A phenylalanine on a loop, directly after a proline, was the most distinctive residue of the site on the target, a putative transcriptional regulator from Eubacteriales. Both helices of a 63-residue minibinder met its ring. None of the binders was made or assayed, and all structures and outcomes were computed.

Target sequence: MNDYITGKGISAADVKAIRQKLKMSQAQFASFMCVSKKTVERWESSGKIIDGPVAVIAHMISMYPDIENKLRFPDSDLPLRLIYKKGSMICSVIDVDEVKRLVRVTNYRYDRTELPFGNRTDLTFEEYEEFLESRCFPRTRKWVDLELKKLGLPFYDPLMIIEKTGGRMVEDDFSIEVIRP

Starting binder: SREAILLTTQYRLRKFERQMEEYIEEHKESVKEGKQAEEEFQKRLQMQKEVIESLRQQIKALQ

This is the structural model for those sequences.
């Protein structure tokens, strides 16, 4: 016996209804569902009950209507983006303008221990810089030249270091992806 | 925006130029005080110049 209501599957009409509720084309819905457009076309033309992950997602969208918006990357015109992850799961997106010294954080987790700044939203640029350095080997001169040589880097620059190391530390499974324009 | 990218790249260029100048000056002081590993200094300096040149080319492409 399946312990979950999603095990009953959903109809083609219900897949289409969910897509239309989200105001998406089939191509946009395929992108959201991480499947091909042909897969969405097949779902919506099926004469049979559709079982599988789409039934789970359809129920979740019905229960939590804003969930699609909450899964979006934030819109940003800032020139630097950091993606803070735990394992493969995205925890936060940090958008940065180094010249204007602006930092914008968008959080995707509710557990404060998985967030780079907890639940704070009013960050100073200095706090951002402290965070970056916290994910790097120390700036102390004793080991700096050796660590830079190991990484093939000519400068102590936290972003360059993080691009090489992924911001990984032995103590945890957090990492940082640096996205430049 | 293209202008934001340009301004950020110019900022990075200025920052790394200053750091390279500081590294050169530190080396001069080390030489005055005794022997220094000249080969390691020249190798690291060359890497700094390559980063700086890359930023100059990016700025040129954005203008």
């Amino acid at each position: 016996m399946n312990d979950y209501i999603t095990g009953k599957g959903i109809s083609a009409a219900d897949v289409k209804a969910i897509r239309q509720k989200l105001k998406m084309s089939q191509a946009q819905f395929a992108s959201f569902m991480c499947v091909s457009k042909k897969t969405v076309e097949r779902w919506e033309s099926s004469g049979k009950i559709i079982d599988g992950p789409v039934a789970v997602i359809a129920h979740m969208i019905s229960m939590y209507p804003d969930i699609e918006n909450k899964l979006r990357f934030p819109d940003s015109d800032l020139p630097l983006r950091l993606i803070y992850k735990k394992g493969s799961m995205i925890c936060s997106v940090i958008d940065v303008d180094e010249v204007k010294r602006l930092v914008r954080v968008t959080n995707y987790r509710y557990d404060r221990t998985e967030l780079p700044f907890g639940n704070r939203t009013d960050l100073t640029f200095e706090e951002y810089e402290e965070f970056l350095e916290s994910r790097c080997f120390p700036r102390t001169r004793k080991w700096v030249d050796l660590e830079l040589k190991k990484l093939g880097l000519p400068f102590y620059d936290p972003l360059m270091i993080i691009e090489k190391t992924g911001g990984r530390m032995v103590e945890d499974d957090f990492s940082i992806e640096v996205i430049r324009p | 925006s293209r202008e934001a990218i340009l301004l950020t790249t110019q900022y990075r260029l200025r920052k790394f130029e200053r750091q390279m100048e500081e590294y050169i000056e530190e080396h001069k002081e080390s030489v005055k005080e005794g022997k220094q590993a000249e080969e390691e200094f020249q190798k690291r300096l060359q890497m700094q110049k390559e980063v700086i040149e890359s930023l100059r080319q990016q700025i040129k492409a954005l203008q």

The binder's first helix ran from the target's Pro79 and Pro181, past Glu98 and Val99, to Asp157 and that phenylalanine, Phe155. Its second helix lay along the target loop from Gly152 to Phe155. Each step applied mutations to the best design so far, initially the starting binder.

The first step put tryptophan in place of the binder's Phe16 and lysine in place of Met47. Phe16, on the first helix, had rested against the target's Phe155, Asp157 and Met160, and Met47, on the second, against Gly152, Leu153 and Pro154. The variant ranked worse. It could not be placed reliably on the target; the larger ring may have crowded its site, or the charge may have suited the nonpolar loop poorly.

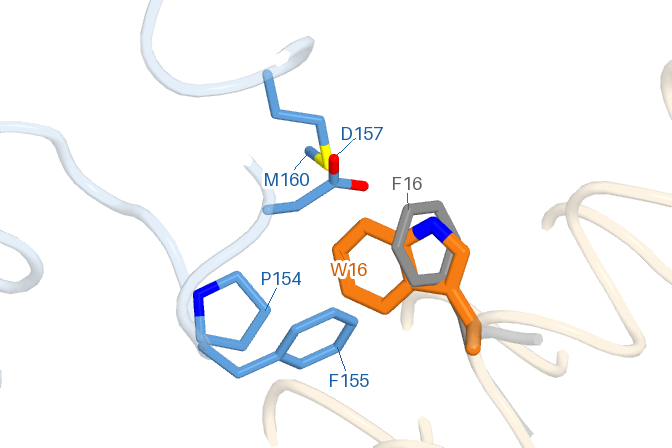
Tryptophan (orange) in place of Phe16 (gray), with target residues Pro154, Phe155, Asp157 and Met160 (blue). Dashes in these pictures mark polar contacts in a single prediction; only those that persist from model to model count as bonds in the text.

Next came asparagine in place of Phe16, the ring beside the target's Phe155, and lysine in place of Glu26, which had formed a salt bridge from the first helix to the target's Arg141. Predicted affinity decreased. The binding mode was uncertain, but lost aromatic packing and repulsion from Arg141 were both plausible costs.

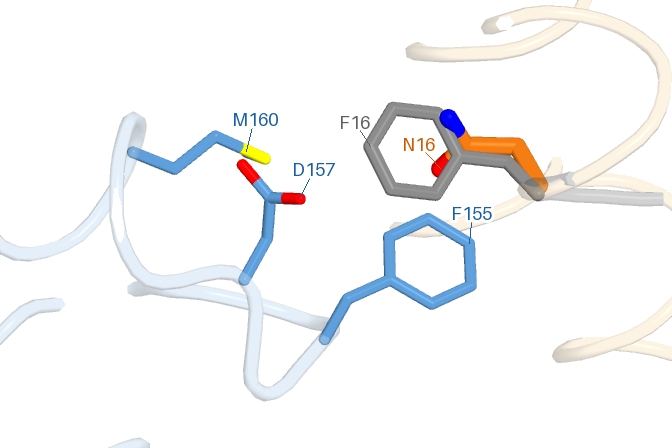
Asparagine in place of Phe16, with the target's Phe155, Asp157 and Met160.

The second helix then received lysine in place of Glu40 and glutamate in place of Gln48. Glu40 had paired with the target's Lys149, while Gln48 had lain against Pro154 and Phe155 and hydrogen-bonded to the proline's backbone. This design underperformed in silico. No dependable complex emerged, perhaps because lysine repelled Lys149 or because glutamate could not donate that hydrogen bond.

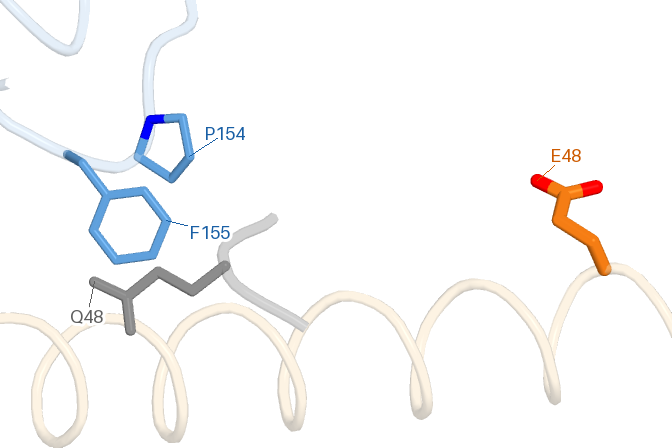
Glutamate in place of Gln48, with the target's Pro154 and Phe155.

Glycine in place of Glu26 and glutamine in place of Glu40 removed the acidic partners of the target's Arg141 and Lys149. The result ranked below the starting binder. Its position was unresolved; the salt bridges may have helped at this stage, although glycine could also have loosened the helix.

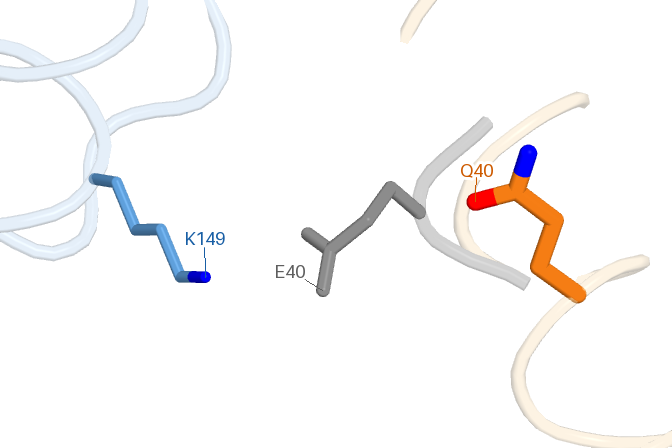
Glutamine in place of Glu40, with the target's Lys149.

The fifth step introduced threonine in place of Ile5 and tryptophan in place of Thr8, early in the first helix, where the old residues had touched the target's Pro181 and Pro79, respectively. Predicted affinity increased greatly, and both mutations were carried forward. Thr5 still met Pro181, while Trp8 lay against Pro79, Glu98, Arg180 and Pro181 and hydrogen-bonded to Glu98. The binder's Arg12 gained a salt bridge to Asp157, and its Arg44 exchanged a hydrogen bond to the Pro154 backbone for packing against Asp145 and Pro154. The indole, with its broad face and hydrogen-bond donor, plausibly filled space beyond the reach of threonine, though neither mutation was tried alone.

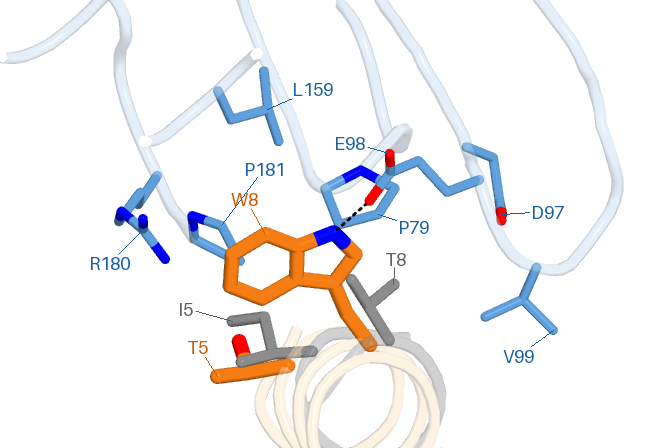
Tryptophan in place of Thr8 and threonine in place of Ile5, with the target's Pro79, Glu98, Arg180 and Pro181.

On this background came leucine in place of Tyr11 and histidine in place of Arg12, both in the first helix. Tyr11 had covered the target's Glu98 and Val99, and Arg12 had paired with Asp157 while lying near the like-charged Arg180. The variant ranked far worse. It lacked a trustworthy placement, and the shorter side chains may have failed to reach those partners.

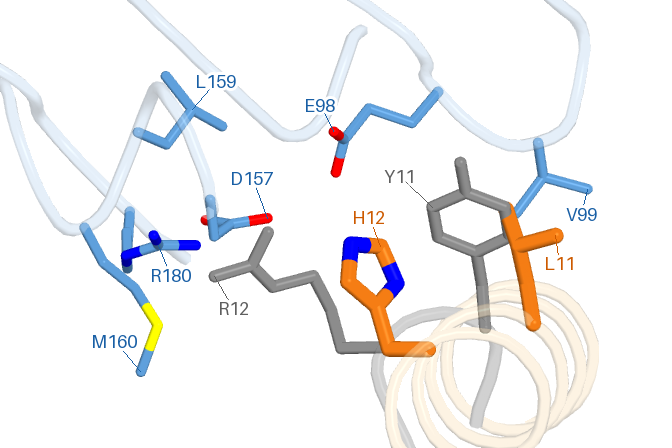
Histidine in place of Arg12 and leucine in place of Tyr11, with the target's Glu98, Val99 and Asp157.

Arginine in place of Met47 and lysine in place of Gln48 altered two neighbours that together had spanned the target loop from Gly152 to Phe155. A large decrease in predicted affinity followed. New contacts could not be assigned, but two positive charges were probably a poor match for a largely nonpolar surface.

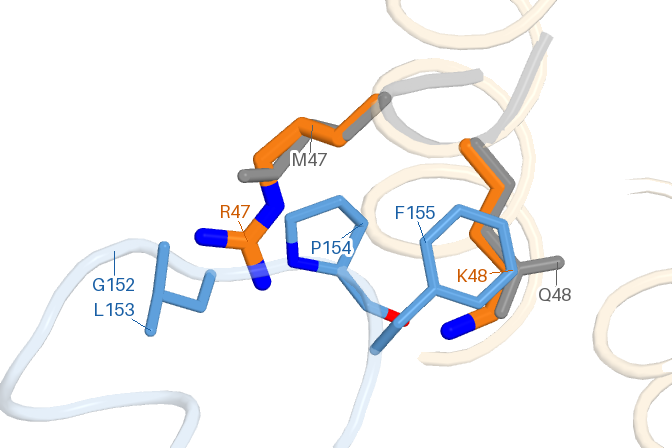
Lysine in place of Gln48 and arginine in place of Met47, with target residues Gly152 to Phe155.

The eighth step combined arginine in place of Leu7, which had only grazed the target's Val99 from the first helix, with isoleucine in place of Met47, which had covered Gly152 to Pro154. It underperformed badly in silico, without a well-defined complex. If position 47 was responsible, hydrophobicity alone was insufficient, and the flexible, unbranched shape of methionine may have mattered.

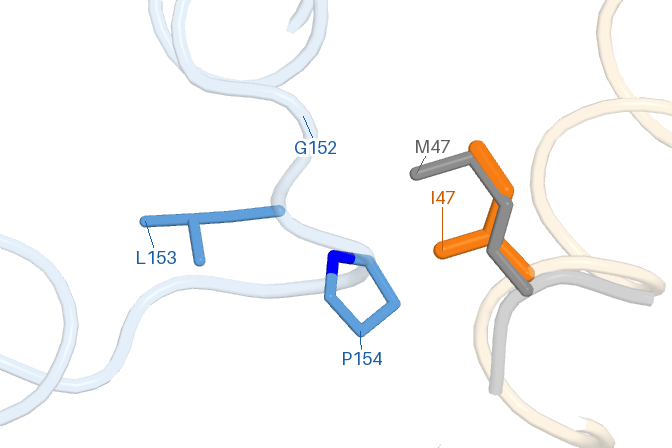
Isoleucine in place of Met47, with the target's Gly152, Leu153 and Pro154.

Isoleucine in place of Phe16 and leucine in place of Gln19 changed two first-helix residues that had both touched the target's Phe155. Predicted affinity decreased sharply. The arrangement of the chains was uncertain; aliphatic side chains may have been poor substitutes for a flat ring and a polar amide.

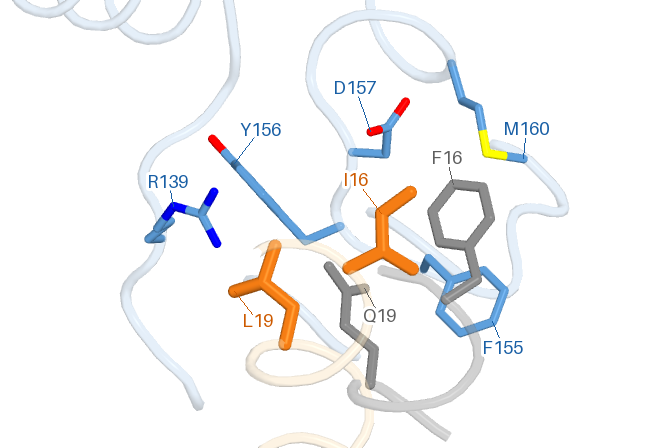
Leucine in place of Gln19 and isoleucine in place of Phe16, with the target's Phe155, Asp157 and Met160.

Another step paired phenylalanine in place of Ala4, which had just brushed the target's Pro79, with serine in place of Phe16, beside Phe155 and Met160. This ranked far below the best design so far. No binding mode was established, and a ring near the start of the helix apparently could not compensate for one removed further along.

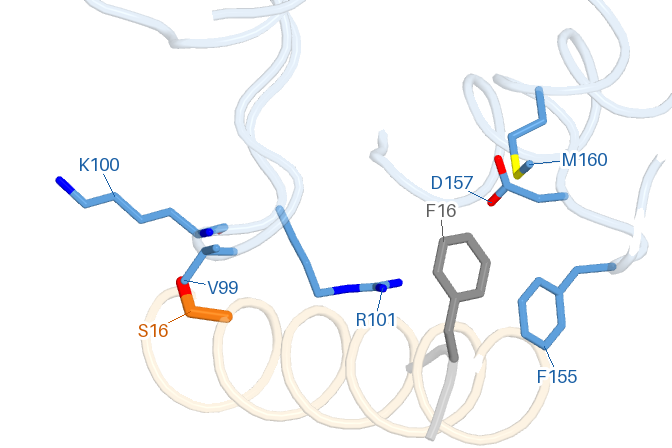
Serine in place of Phe16, with the target's Phe155, Asp157 and Met160.

Glycine in place of Lys15 was then tried with valine in place of Phe16. Lys15 had formed a salt bridge with the target's Asp157, against which Phe16 had also packed. The design underperformed in silico by a wide margin. Its contacts were indeterminate, but it had given up a charge and a ring for residues that favor helices less, and any of these changes could have contributed.

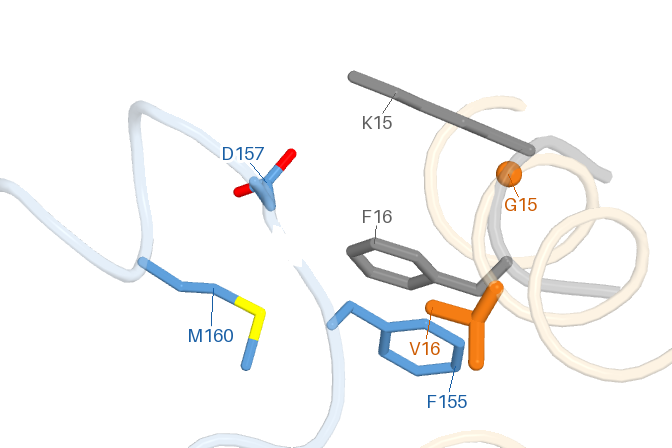
Valine in place of Phe16 and glycine in place of Lys15, with the target's Phe155, Asp157 and Met160.

The twelfth step put glutamate in place of Gln46 and methionine in place of Gln48 on the second helix. Gln46 had made no consistent contact, whereas Gln48 had touched the target's Pro154 and Phe155 and hydrogen-bonded to the Pro154 backbone. The variant ranked far better and became the best design so far. Glu46 likewise had no regular partner, and Met48 kept the packing without the hydrogen bond. The binder's Arg44 regained its bond to the Pro154 backbone while losing its packing against Asp145, and its Val51 gained contact with Pro154. A flexible nonpolar chain probably suited the two target rings, although an indirect contribution from Glu46 could not be excluded.

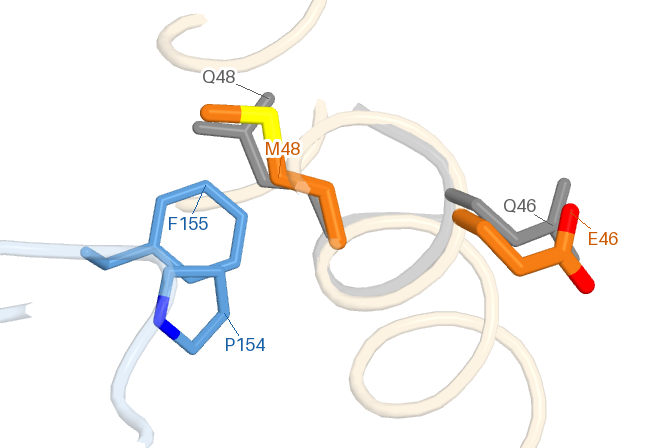
Methionine in place of Gln48 and glutamate in place of Gln46, with the target's Pro154 and Phe155.

That design received leucine in place of Thr5, which had rested on the target's Pro181, and glutamate in place of Met47, which had lain along Gly152 to Pro154. Predicted affinity decreased. Leu5 only skimmed Pro79 and Pro181, Glu47 retained Pro154 alone, and the binder's Trp8 traded Pro181 for Leu80. Reduced coverage of the loop or the shift around Trp8 could have accounted for the decline.

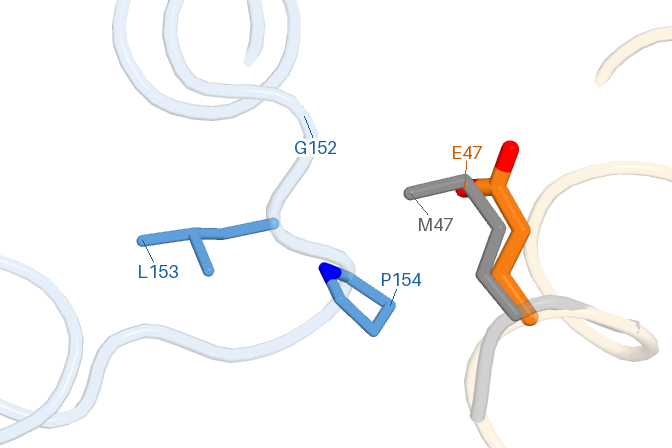
Glutamate in place of Met47, with the target's Gly152, Leu153 and Pro154.

Histidine went in place of both Gln19 and Met48, which had met the target's Phe155 from different helices, with Met48 also touching Pro154. The ranking was much worse. His19 kept its contact, but His48 lost Phe155. Elsewhere in the binder, Lys15 gained Phe155, Phe16 exchanged Asp157 for Pro154, Val51 lost Pro154, and Arg12 no longer lay near Arg180. The rigid, polar rings may have disturbed the fit around the loop.

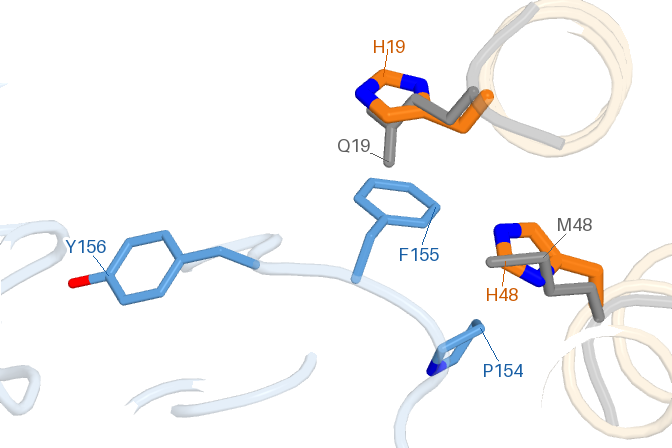
Histidines in place of Met48 and Gln19, with the target's Pro154, Phe155 and Tyr156.

Glutamine in place of Trp8 was combined with alanine in place of Phe16. Trp8 had engaged the target's Glu98, Arg180 and Pro181, and Phe16 its Phe155, Asp157 and Met160. Predicted affinity decreased steeply. The binder could not be positioned with any certainty, probably because the first helix had lost much of its packing surface.

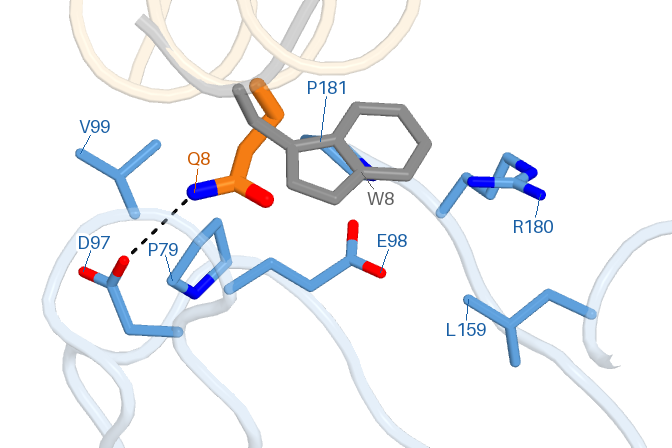
Glutamine in place of Trp8, with the target's Glu98, Arg180 and Pro181.

The sixteenth step brought tyrosine in place of Arg12, which by then bridged the target's Glu98 and Asp157, and glutamate in place of Gln19, beside Phe155. The variant strongly underperformed in silico. Tyr12 packed against Glu98 and hydrogen-bonded to it, and Glu19 still touched Phe155, but both salt bridges were gone and the binder's Trp8 and Tyr11 no longer packed against Glu98. A neutral ring and an added negative charge seemed ill suited to this acidic region.

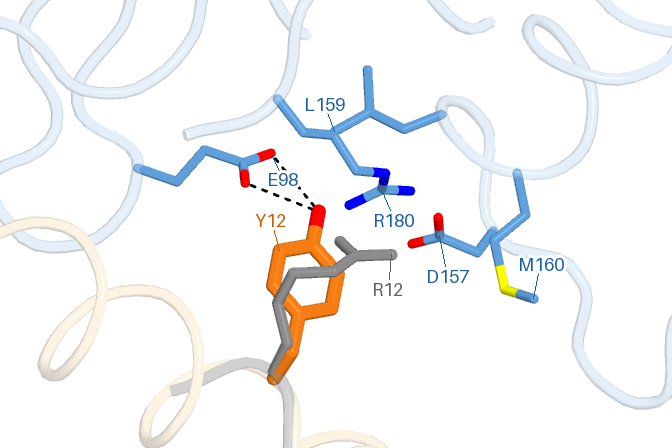
Tyrosine in place of Arg12, with the target's Glu98, Asp157 and Arg180.

The best design overall came from the twelfth step and carried Thr5, Trp8, Glu46 and Met48. It ranked far better than the starting binder, and its interface was predicted with confidence.

Final binder: SREATLLWTQYRLRKFERQMEEYIEEHKESVKEGKQAEEEFQKRLEMMKEVIESLRQQIKALQ

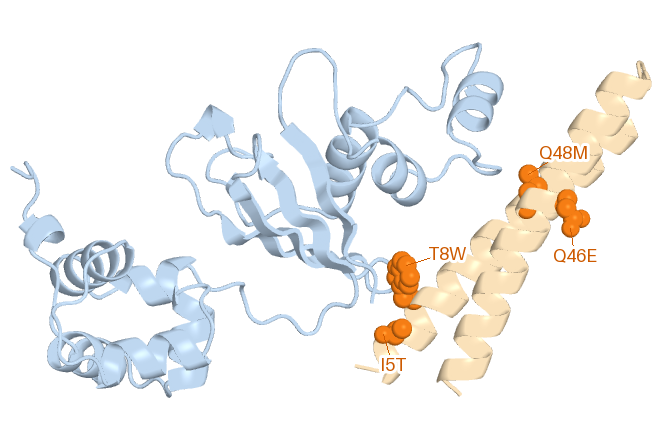
The final complex, with the target in pale blue, the binder in pale orange and the side chains that differ from the start as orange spheres.

The predictions favored a binder that covered two patches of the target and paired with the acids between them, although mutations always came in pairs and individual roles remained inferences. At the patch formed by Glu98, Val99, Arg180 and Pro181, they favored tryptophan at binder position 8, flanked by Thr5 and Tyr11. Around the target's Pro154 and Phe155, they favored phenylalanine at 16 and flexible, nonpolar methionines at 47 and 48, supported by the binder's Gln19, Arg44 and Val51. Long, positively charged side chains at 12 and 15 matched the target's Asp157, with Arg12 also reaching Glu98, whereas the early salt bridges of the binder's Glu26 and Glu40 were absent from the final interface. The predictions argued against charged side chains at 47 or 48, isoleucine at 47, histidine at 48, the loss of positive charge at 12 or 15, and the loss of a ring at 8 or 11. Every design that replaced Phe16, whether with a larger, smaller, polar or aliphatic residue, ranked worse.